# Fitting a nanobody to a DUF2188 domain-containing protein

The starting design is a 118-residue nanobody that sits across a helix, a strand and a loop of its target, a DUF2188 domain-containing protein from Actinomycetes (possibly one domain of it).

Target sequence: MTLPEQPSPYRPAAPADNPWHWRLEDASGAEVTLSGPDAEQYADVAFPSQGDAESWIGETWSALADLGVTHVTLFDVDREVYGPMSLSA

Starting nanobody: QVQLVESGGGLVQPGGSLRLSCAASGFTFSDYPMTWVRQAPGKGPEWIAVIFGSGHIIRTDSTKGRFTISRDNAKNTLYLQMTSLKPEDTALYYCAKGFSADGGFEYRGPGTQVTVSS

The two are predicted to dock like this:
Amino acid sequence: MTLPEQPSPYRPAAPADNPWHWRLEDASGAEVTLSGPDAEQYADVAFPSQGDAESWIGETWSALADLGVTHVTLFDVDREVYGPMSLSA
Amino acid sequence: QVQLVESGGGLVQPGGSLRLSCAASGFTFSDYPMTWVRQAPGKGPEWIAVIFGSGHIIRTDSTKGRFTISRDNAKNTLYLQMTSLKPEDTALYYCAKGFSADGGFEYRGPGTQVTVSS
């Protein structure tokens, strides 16, 4: 007796579906790891388009700066598109 | 080498309008966000708006609705349309390659003066 094989009932978000992301950085250029329950909503976000990524940073840059992010760099998967862009005041 | 040259500033009366231009060269203009910044006498720099190569715009609330940033990627030119000008808009206006929330930029132009006075 075996269970019928189905395609996975979970469709993980593949990098090809959401290839755009921001690398969150400190002033030295090192990647910042956001921790804690209030910061996790900003960690590891990915977007289906460059415009979506740019809209998101426009809405969130002040909150990211409050969490210690000073710079962001835009990636399309592993290709650096532009950056770093300063969020620090 | 990166060059940015602003023009279109001048003396205007309160309520007036100006259109600033920024001619860019020495880099692939369409690949980069471009920012307008102003600096009033004795004040720190204040970013106004940024326009990304995609056309997406982020702007400060203080000039929202009065100032419109745009770009023409085919002409390597950045624009700032200013309307309803007030004396507190008096500043040196300059364009910059990239975006920085504190208004400090590695690559910026020398600026064009805008003076709003009766």

Numbering is sequential along each chain. On the target's helix, the binder's Trp47 rests against Trp61, its Ile58 against Gly58, and its Ser54 hydrogen-bonds to Glu54. Binder Pro33 meets Tyr82 on the target's strand, while binder Phe52 spans target Glu54, Tyr82 and Met85. CDR3 follows the target's loop, making backbone hydrogen bonds with Ser86 and Ser88.

Nothing here was measured: every structure and outcome is a computed prediction. Each mutant is made from, and compared with, the best design so far, called the working design.

## The target's helix and loop

Binder Ile58 lies against target Gly58. Does Ile58 to Leu improve binding over the working design?

Prediction: No, binding is expected to decline, and Ile58 stays. The mutant cannot be placed reliably on the target, so its contacts offer no explanation.

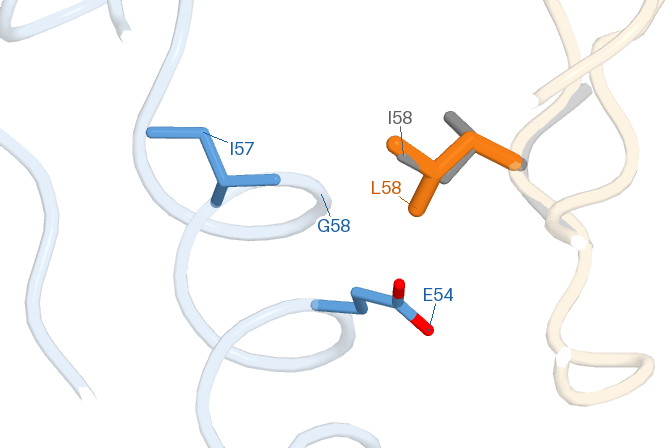
Ile58 to Leu, laid onto the earlier design's pose, with the old side chain gray, the new one orange, and target Glu54, Ile57 and Gly58 blue. Only one of the repeated predictions is pictured each time, with dashes for its possible hydrogen bonds; only those that persist from model to model count as bonds in the text.

Binder Phe99 shares a backbone hydrogen bond with target Ser86. Does Phe99 to Trp favor binding or disfavor it?

Prediction: It favors binding, and this mutant becomes the working design. Trp99 lies against target Trp61 and Met85 in place of that bond. Its larger ring system probably covers more of the nonpolar surface between helix and loop.

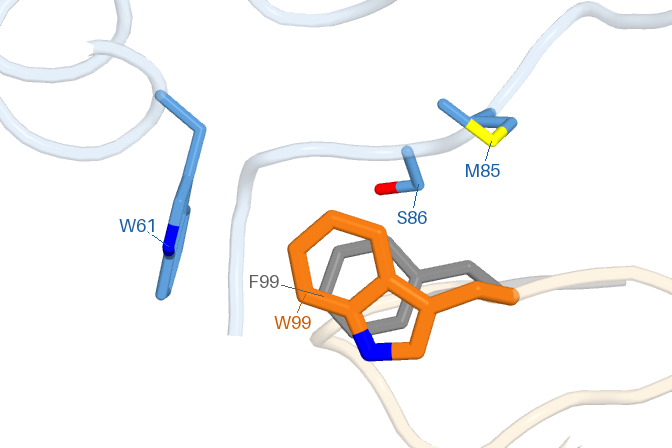
Phe99 to Trp, beside target Trp61, Met85 and Ser86.

With binder Trp99 touching target Trp61 and Met85, is Trp99 to Pro a good idea or a bad one?

Prediction: A bad idea; modelled binding drops sharply, and Trp99 stays. No dependable pose emerges. Proline has little of tryptophan's reach and restricts the backbone, either of which could upset CDR3.

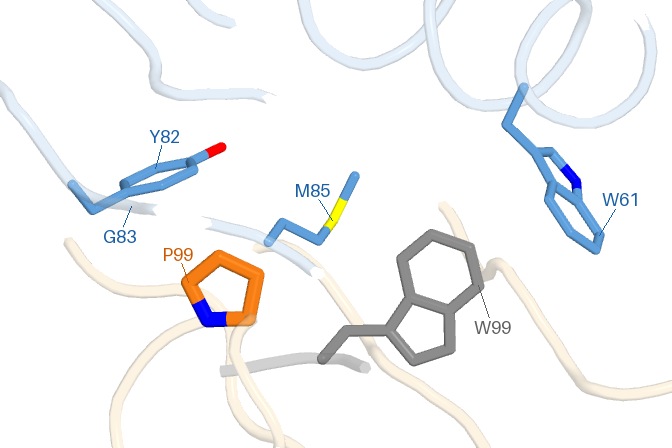
Trp99 to Pro, with target Trp61, Tyr82 and Met85.

## CDR2 and its surroundings

Binder Gly53 only grazes target Glu54. Does Gly53 to Pro improve on the working design?

Prediction: Yes, computed binding improves greatly, and the swap is kept. Pro53 rests on target Tyr82, and binder His56 gains contact with target Glu54. Proline rings pack well against aromatic ones, and the stiffer backbone may also hold CDR2 in a suitable shape.

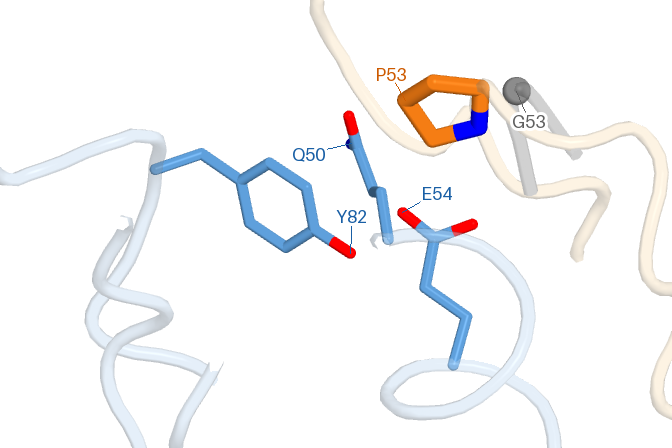
Gly53 to Pro, near target Gln50, Glu54 and Tyr82.

Binder Phe52 now presses against target Glu54 and Met85. Does Phe52 to Arg help binding or hinder it?

Prediction: It hinders binding severely, so Phe52 remains. The mutant's placement is uncertain. Although arginine could in principle pair with a glutamate, its charge probably suits this partly nonpolar site poorly.

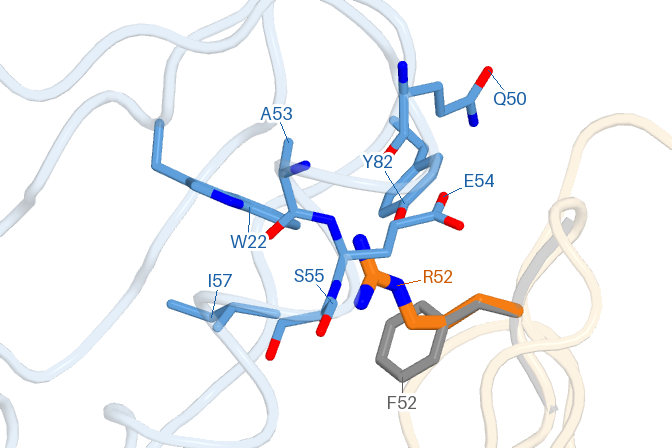
Phe52 to Arg, laid onto the earlier design's pose, among target residues including Glu54, Ile57 and Tyr82.

Binder Phe52 touches target Glu54 and Met85, while binder Ser100 just brushes target Ser86. Is Phe52 to Val with Ser100 to Thr a good move or a bad one?

Prediction: A bad move; expected affinity falls steeply, no reliable pose is found, and neither swap is kept. Losing the aromatic ring is a plausible cause, but the two effects cannot be separated.

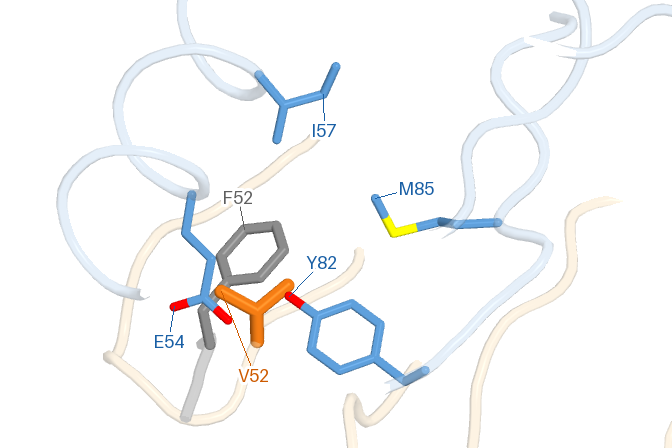
Phe52 to Val, with target Glu54, Ile57, Tyr82 and Met85.

Binder Ser54 hydrogen-bonds through backbone and side chain to target Glu54, which binder Phe52 also touches. Does Phe52 to Leu with Ser54 to Gly improve binding?

Prediction: No, modelled binding declines greatly, and both swaps are dropped. The nanobody takes a different pose, with Leu52 skimming target Gly58 and Trp61 and Gly54 making no lasting contact. Together the swaps seem to remove CDR2's hold on the helix.

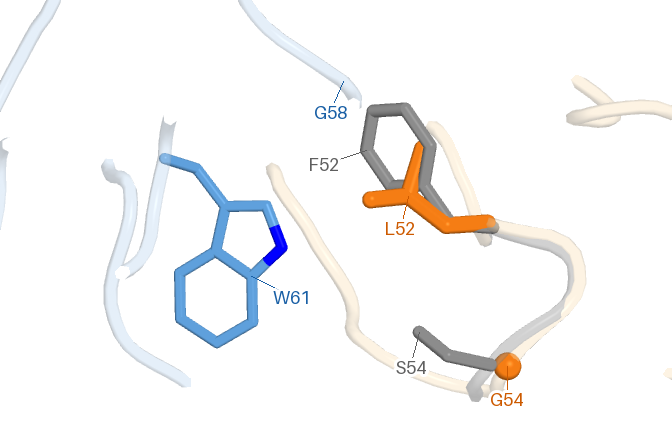
Phe52 to Leu and Ser54 to Gly, with the old binder laid onto the new pose, near target Gly58 and Trp61.

## Along the helix and across to the strand

Binder His56 lies against target Glu54 and Ser55, and binder Asp102 against target Ala89. Does His56 to Tyr with Asp102 to Ser favor binding or disfavor it?

Prediction: The pair favors binding, and both swaps join the working design. Tyr56 keeps histidine's contacts and also reaches target Gly58, while Ser102 forms a backbone hydrogen bond with target Ser88. Wider cover of the helix, better alignment with the loop, or both may be responsible.

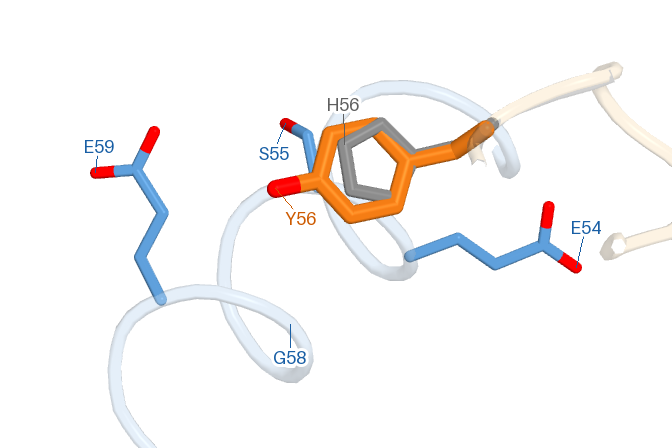
His56 to Tyr, beside target Glu54, Ser55, Gly58 and Glu59.

Binder Ser54 still bonds to target Glu54 through both backbone and side chain. Is Ser54 to Gly on its own a good idea or a bad one?

Prediction: A bad idea; computed binding drops, and Ser54 stays. Glycine retains only the backbone bond, which suggests that serine's hydroxyl is a useful partner for the glutamate.

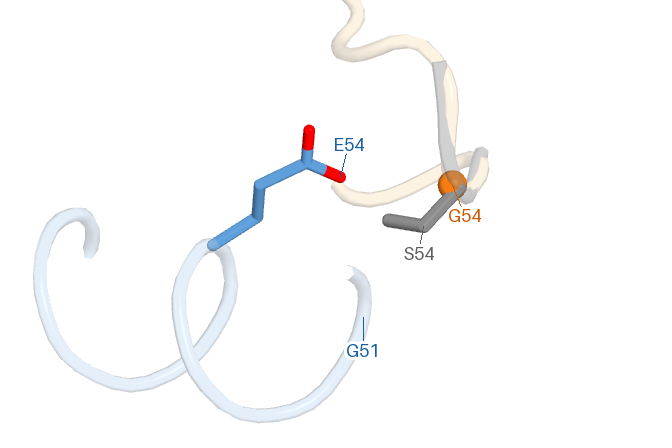
Ser54 to Gly, near target Gly51 and Glu54.

Binder Pro33, in CDR1, rests on target Tyr82. Does Pro33 to Trp bind better than the working design?

Prediction: No, it is expected to bind far worse and is set aside. Trp33 touches target Trp22, Ile57, Val72, Tyr82, Met85 and Leu87, and hydrogen-bonds to Tyr82, but the pose shifts. Binder Tyr32 moves from target Tyr82 to Met85, and binder Asp31 and Ser54 pick up target Tyr82 and Gln50, respectively. Meanwhile, binder Phe52 loses target Met85 and binder Tyr56 loses target Gly58. The bulky ring apparently wins its contacts by displacing well-placed neighbors.

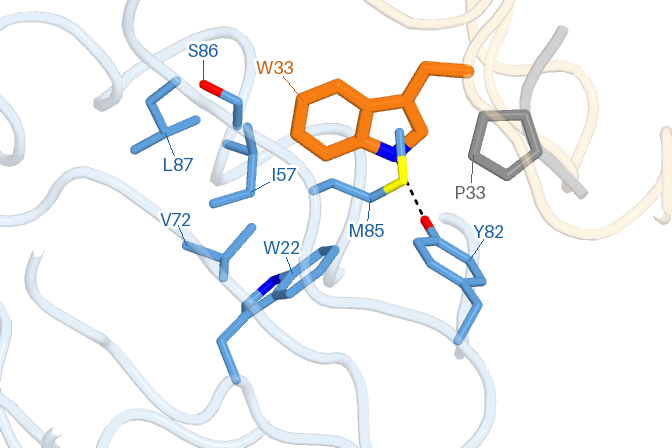
Pro33 to Trp, among target residues including Trp22, Ile57, Tyr82 and Met85.

## CDR3 and the patch around target Met85

Binder Trp99 bridges target Trp61 and Met85. Does Trp99 to Met strengthen binding or weaken it?

Prediction: It weakens binding greatly, so Trp99 stays. Met99 reaches only target Met85, and binder Ala101 and Ser102 lose their backbone bonds to target Ser86 and Ser88. The broad, rigid ring may help position the rest of CDR3.

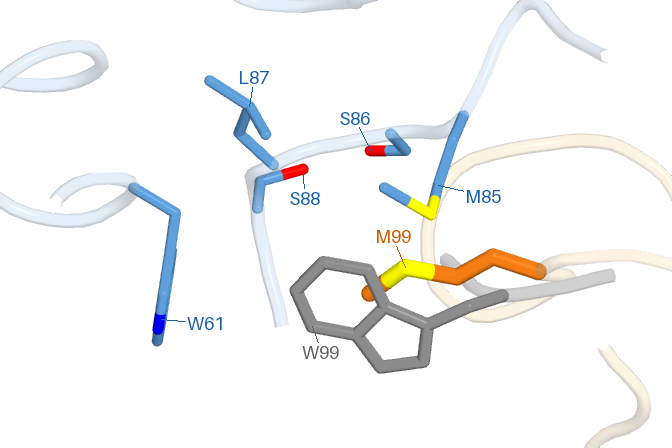
Trp99 to Met, with target Trp61 and Met85 through Ser88.

Binder Ala101 touches target Trp61 and Leu87 and shares a backbone bond with target Ser86. Is Ala101 to Val a good idea or a bad one?

Prediction: Neither, really. Modelled binding holds steady, and the working design keeps alanine. Val101 preserves those contacts and adds target Ser88 and Ala89, and binder Ser102 also reaches Ala89. There seems to be room for valine, but little to gain from it.

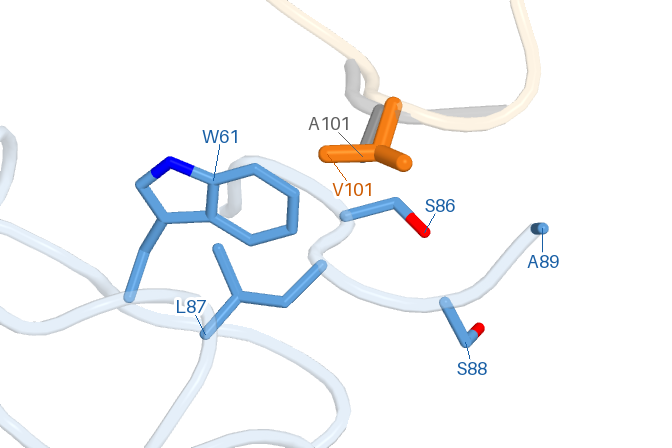
Ala101 to Val, beside target Trp61 and Ser86 through Ala89.

Binder Pro53 rests on target Tyr82, and binder Trp99 on target Trp61 and Met85. Does Pro53 to Gly with Trp99 to Phe improve binding?

Prediction: No, computed binding declines sharply, and neither swap is kept. Phe99 still touches both partners, but Gly53 leaves target Tyr82 and only grazes target Glu54. Binder Asp31 gains a backbone hydrogen bond to target Gln50, and binder Ala101 and Ser102 gain contact with target Ser88 and Ala89, evidently without compensating. Each swap undoes an earlier gain, so both probably contribute.

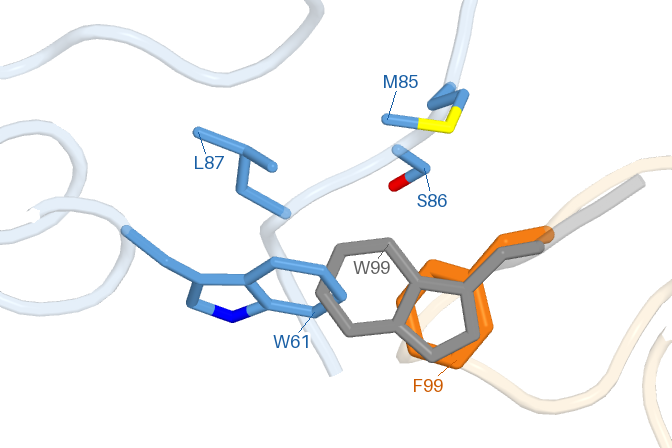
Trp99 to Phe, with target Trp61, Met85, Ser86 and Leu87.

## Around target Glu54

In the working design, binder Phe52 contacts target Glu54, Ile57 and Met85. In this setting, does Phe52 to Arg favor binding or disfavor it?

Prediction: It strongly disfavors binding and is rejected, again with no trustworthy pose. The target's isoleucine and methionine probably call for a nonpolar ring here.

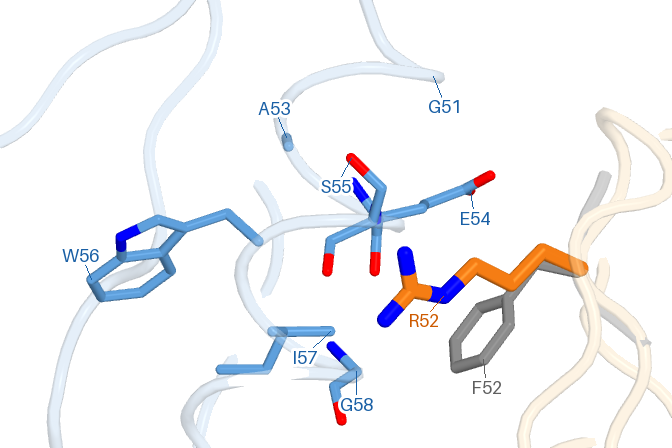
Phe52 to Arg, laid onto the earlier design's pose, near target Glu54, Ser55, Ile57 and Gly58.

Binder Pro53 meets target Tyr82, and binder Ser54 bonds to target Glu54. Is Pro53 to Arg with Ser54 to Asp a good move or a bad one?

Prediction: A bad move; expected affinity plunges, and the pair is discarded. The pose is unresolved. Arginine gives up proline's rigidity and aspartate may repel the target's glutamate, though neither can be blamed alone.

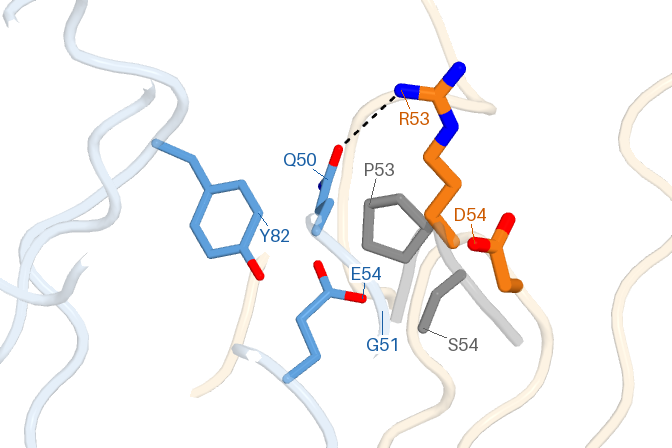
Pro53 to Arg and Ser54 to Asp, with target Gln50, Gly51, Glu54 and Tyr82.

## The target's loop and strand

Binder Ala101 touches target Trp61 and Leu87, and it and binder Ser102 make backbone bonds to target Ser86 and Ser88. Does Ala101 to Tyr with Ser102 to Trp improve binding?

Prediction: No, modelled binding is far weaker, and the small residues stay. Tyr101 touches only target Trp61. Trp102 lies against target Ser86, Ser88 and Ala89, hydrogen-bonding to Ser86 and the backbone of Ser88. Both backbone-to-backbone bonds are gone, perhaps because the added bulk holds the chains apart.

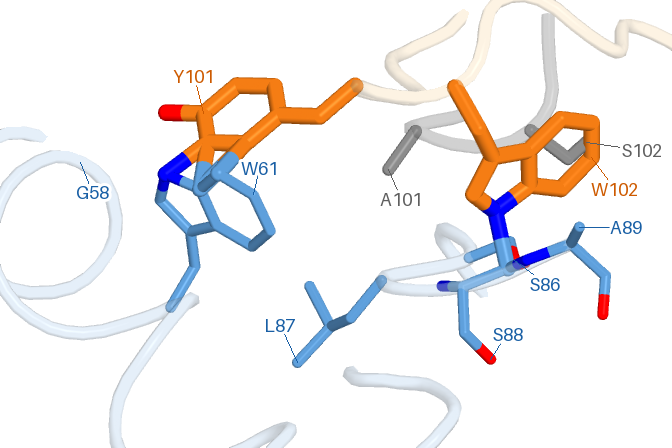
Ala101 to Tyr and Ser102 to Trp, beside target Trp61 and Ser86 through Ala89.

Binder Trp99 covers target Trp61 and Met85. Does Trp99 to Leu help binding or hinder it?

Prediction: It hinders binding greatly and is not kept. Like methionine, Leu99 reaches only target Met85. Binder Phe52 loses that same residue, and binder Ala101 loses target Trp61 and its bond to target Ser86. Being nonpolar is apparently not enough here.

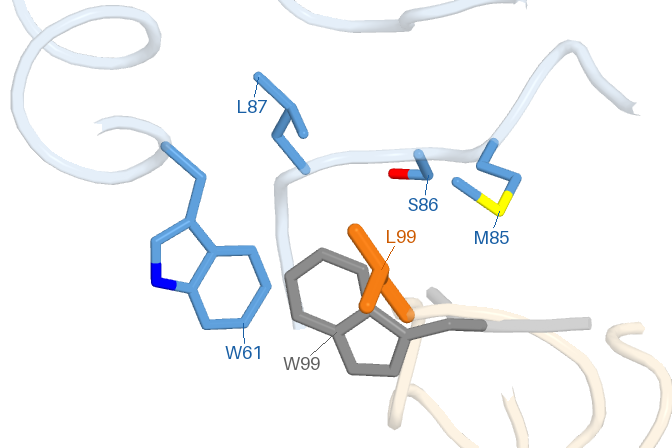
Trp99 to Leu, with target Trp61, Met85, Ser86 and Leu87.

Binder Pro33 sits against target Tyr82. Is Pro33 to Ile a good idea or a bad one?

Prediction: A bad idea; computed binding drops steeply, and Pro33 stays. Ile33 touches target Tyr82 and Met85, but binder Phe52 loses target Met85 and binder Ser102 loses its bond to target Ser88. As with tryptophan, a larger residue here seems to unsettle the other loops.

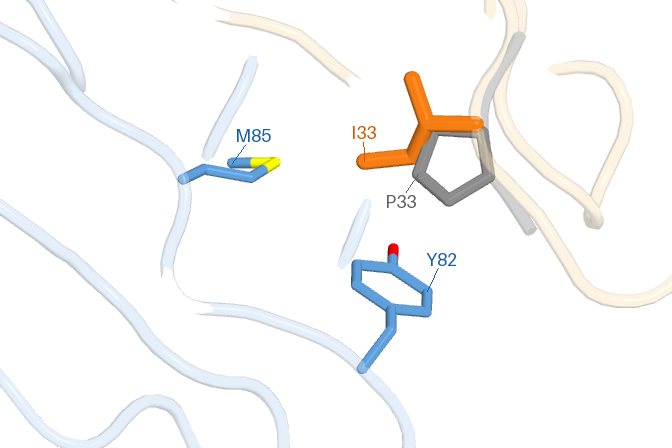
Pro33 to Ile, near target Tyr82 and Met85.

## The whole interface

The best design overall carries Gly53 to Pro, His56 to Tyr, Phe99 to Trp and Asp102 to Ser. It is predicted to bind far better than the start, with a confidently modelled interface.

Best design: QVQLVESGGGLVQPGGSLRLSCAASGFTFSDYPMTWVRQAPGKGPEWIAVIFPSGYIIRTDSTKGRFTISRDNAKNTLYLQMTSLKPEDTALYYCAKGWSASGGFEYRGPGTQVTVSS

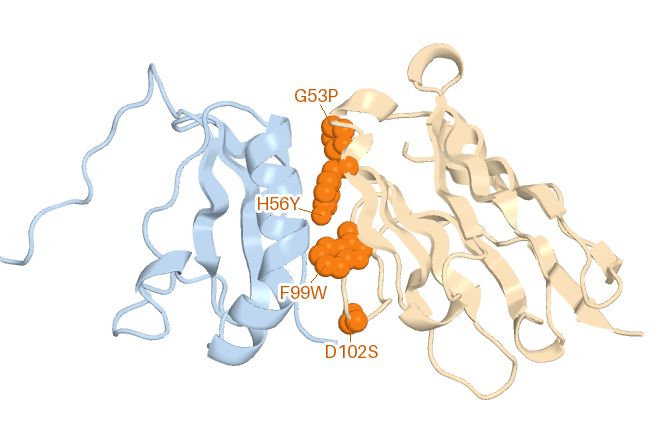
The whole final complex, with the target pale blue, the binder pale orange, and side chains that differ from the start as orange spheres.

What does this target want from a binder? The predictions favor two aromatic anchors: Phe52 against target Glu54, Ile57 and Met85, and Trp99 across target Trp61 and Met85. They favor compact prolines at binder positions 33 and 53 against target Tyr82, and a serine at binder position 54 to hydrogen-bond with target Glu54. Along the helix, binder Ile58 is preferred to leucine, and binder Tyr56 is favored at least in company with Ser102. Small residues at binder positions 101 and 102 appear to let CDR3 pair its backbone with the target's loop.

The predictions argue against shrinking either anchor, putting charge at binder positions 52 to 54, enlarging position 33, or placing large aromatics at 101 and 102 together. Extra contacts seem to count for little when they cost the packing and backbone bonds already in place.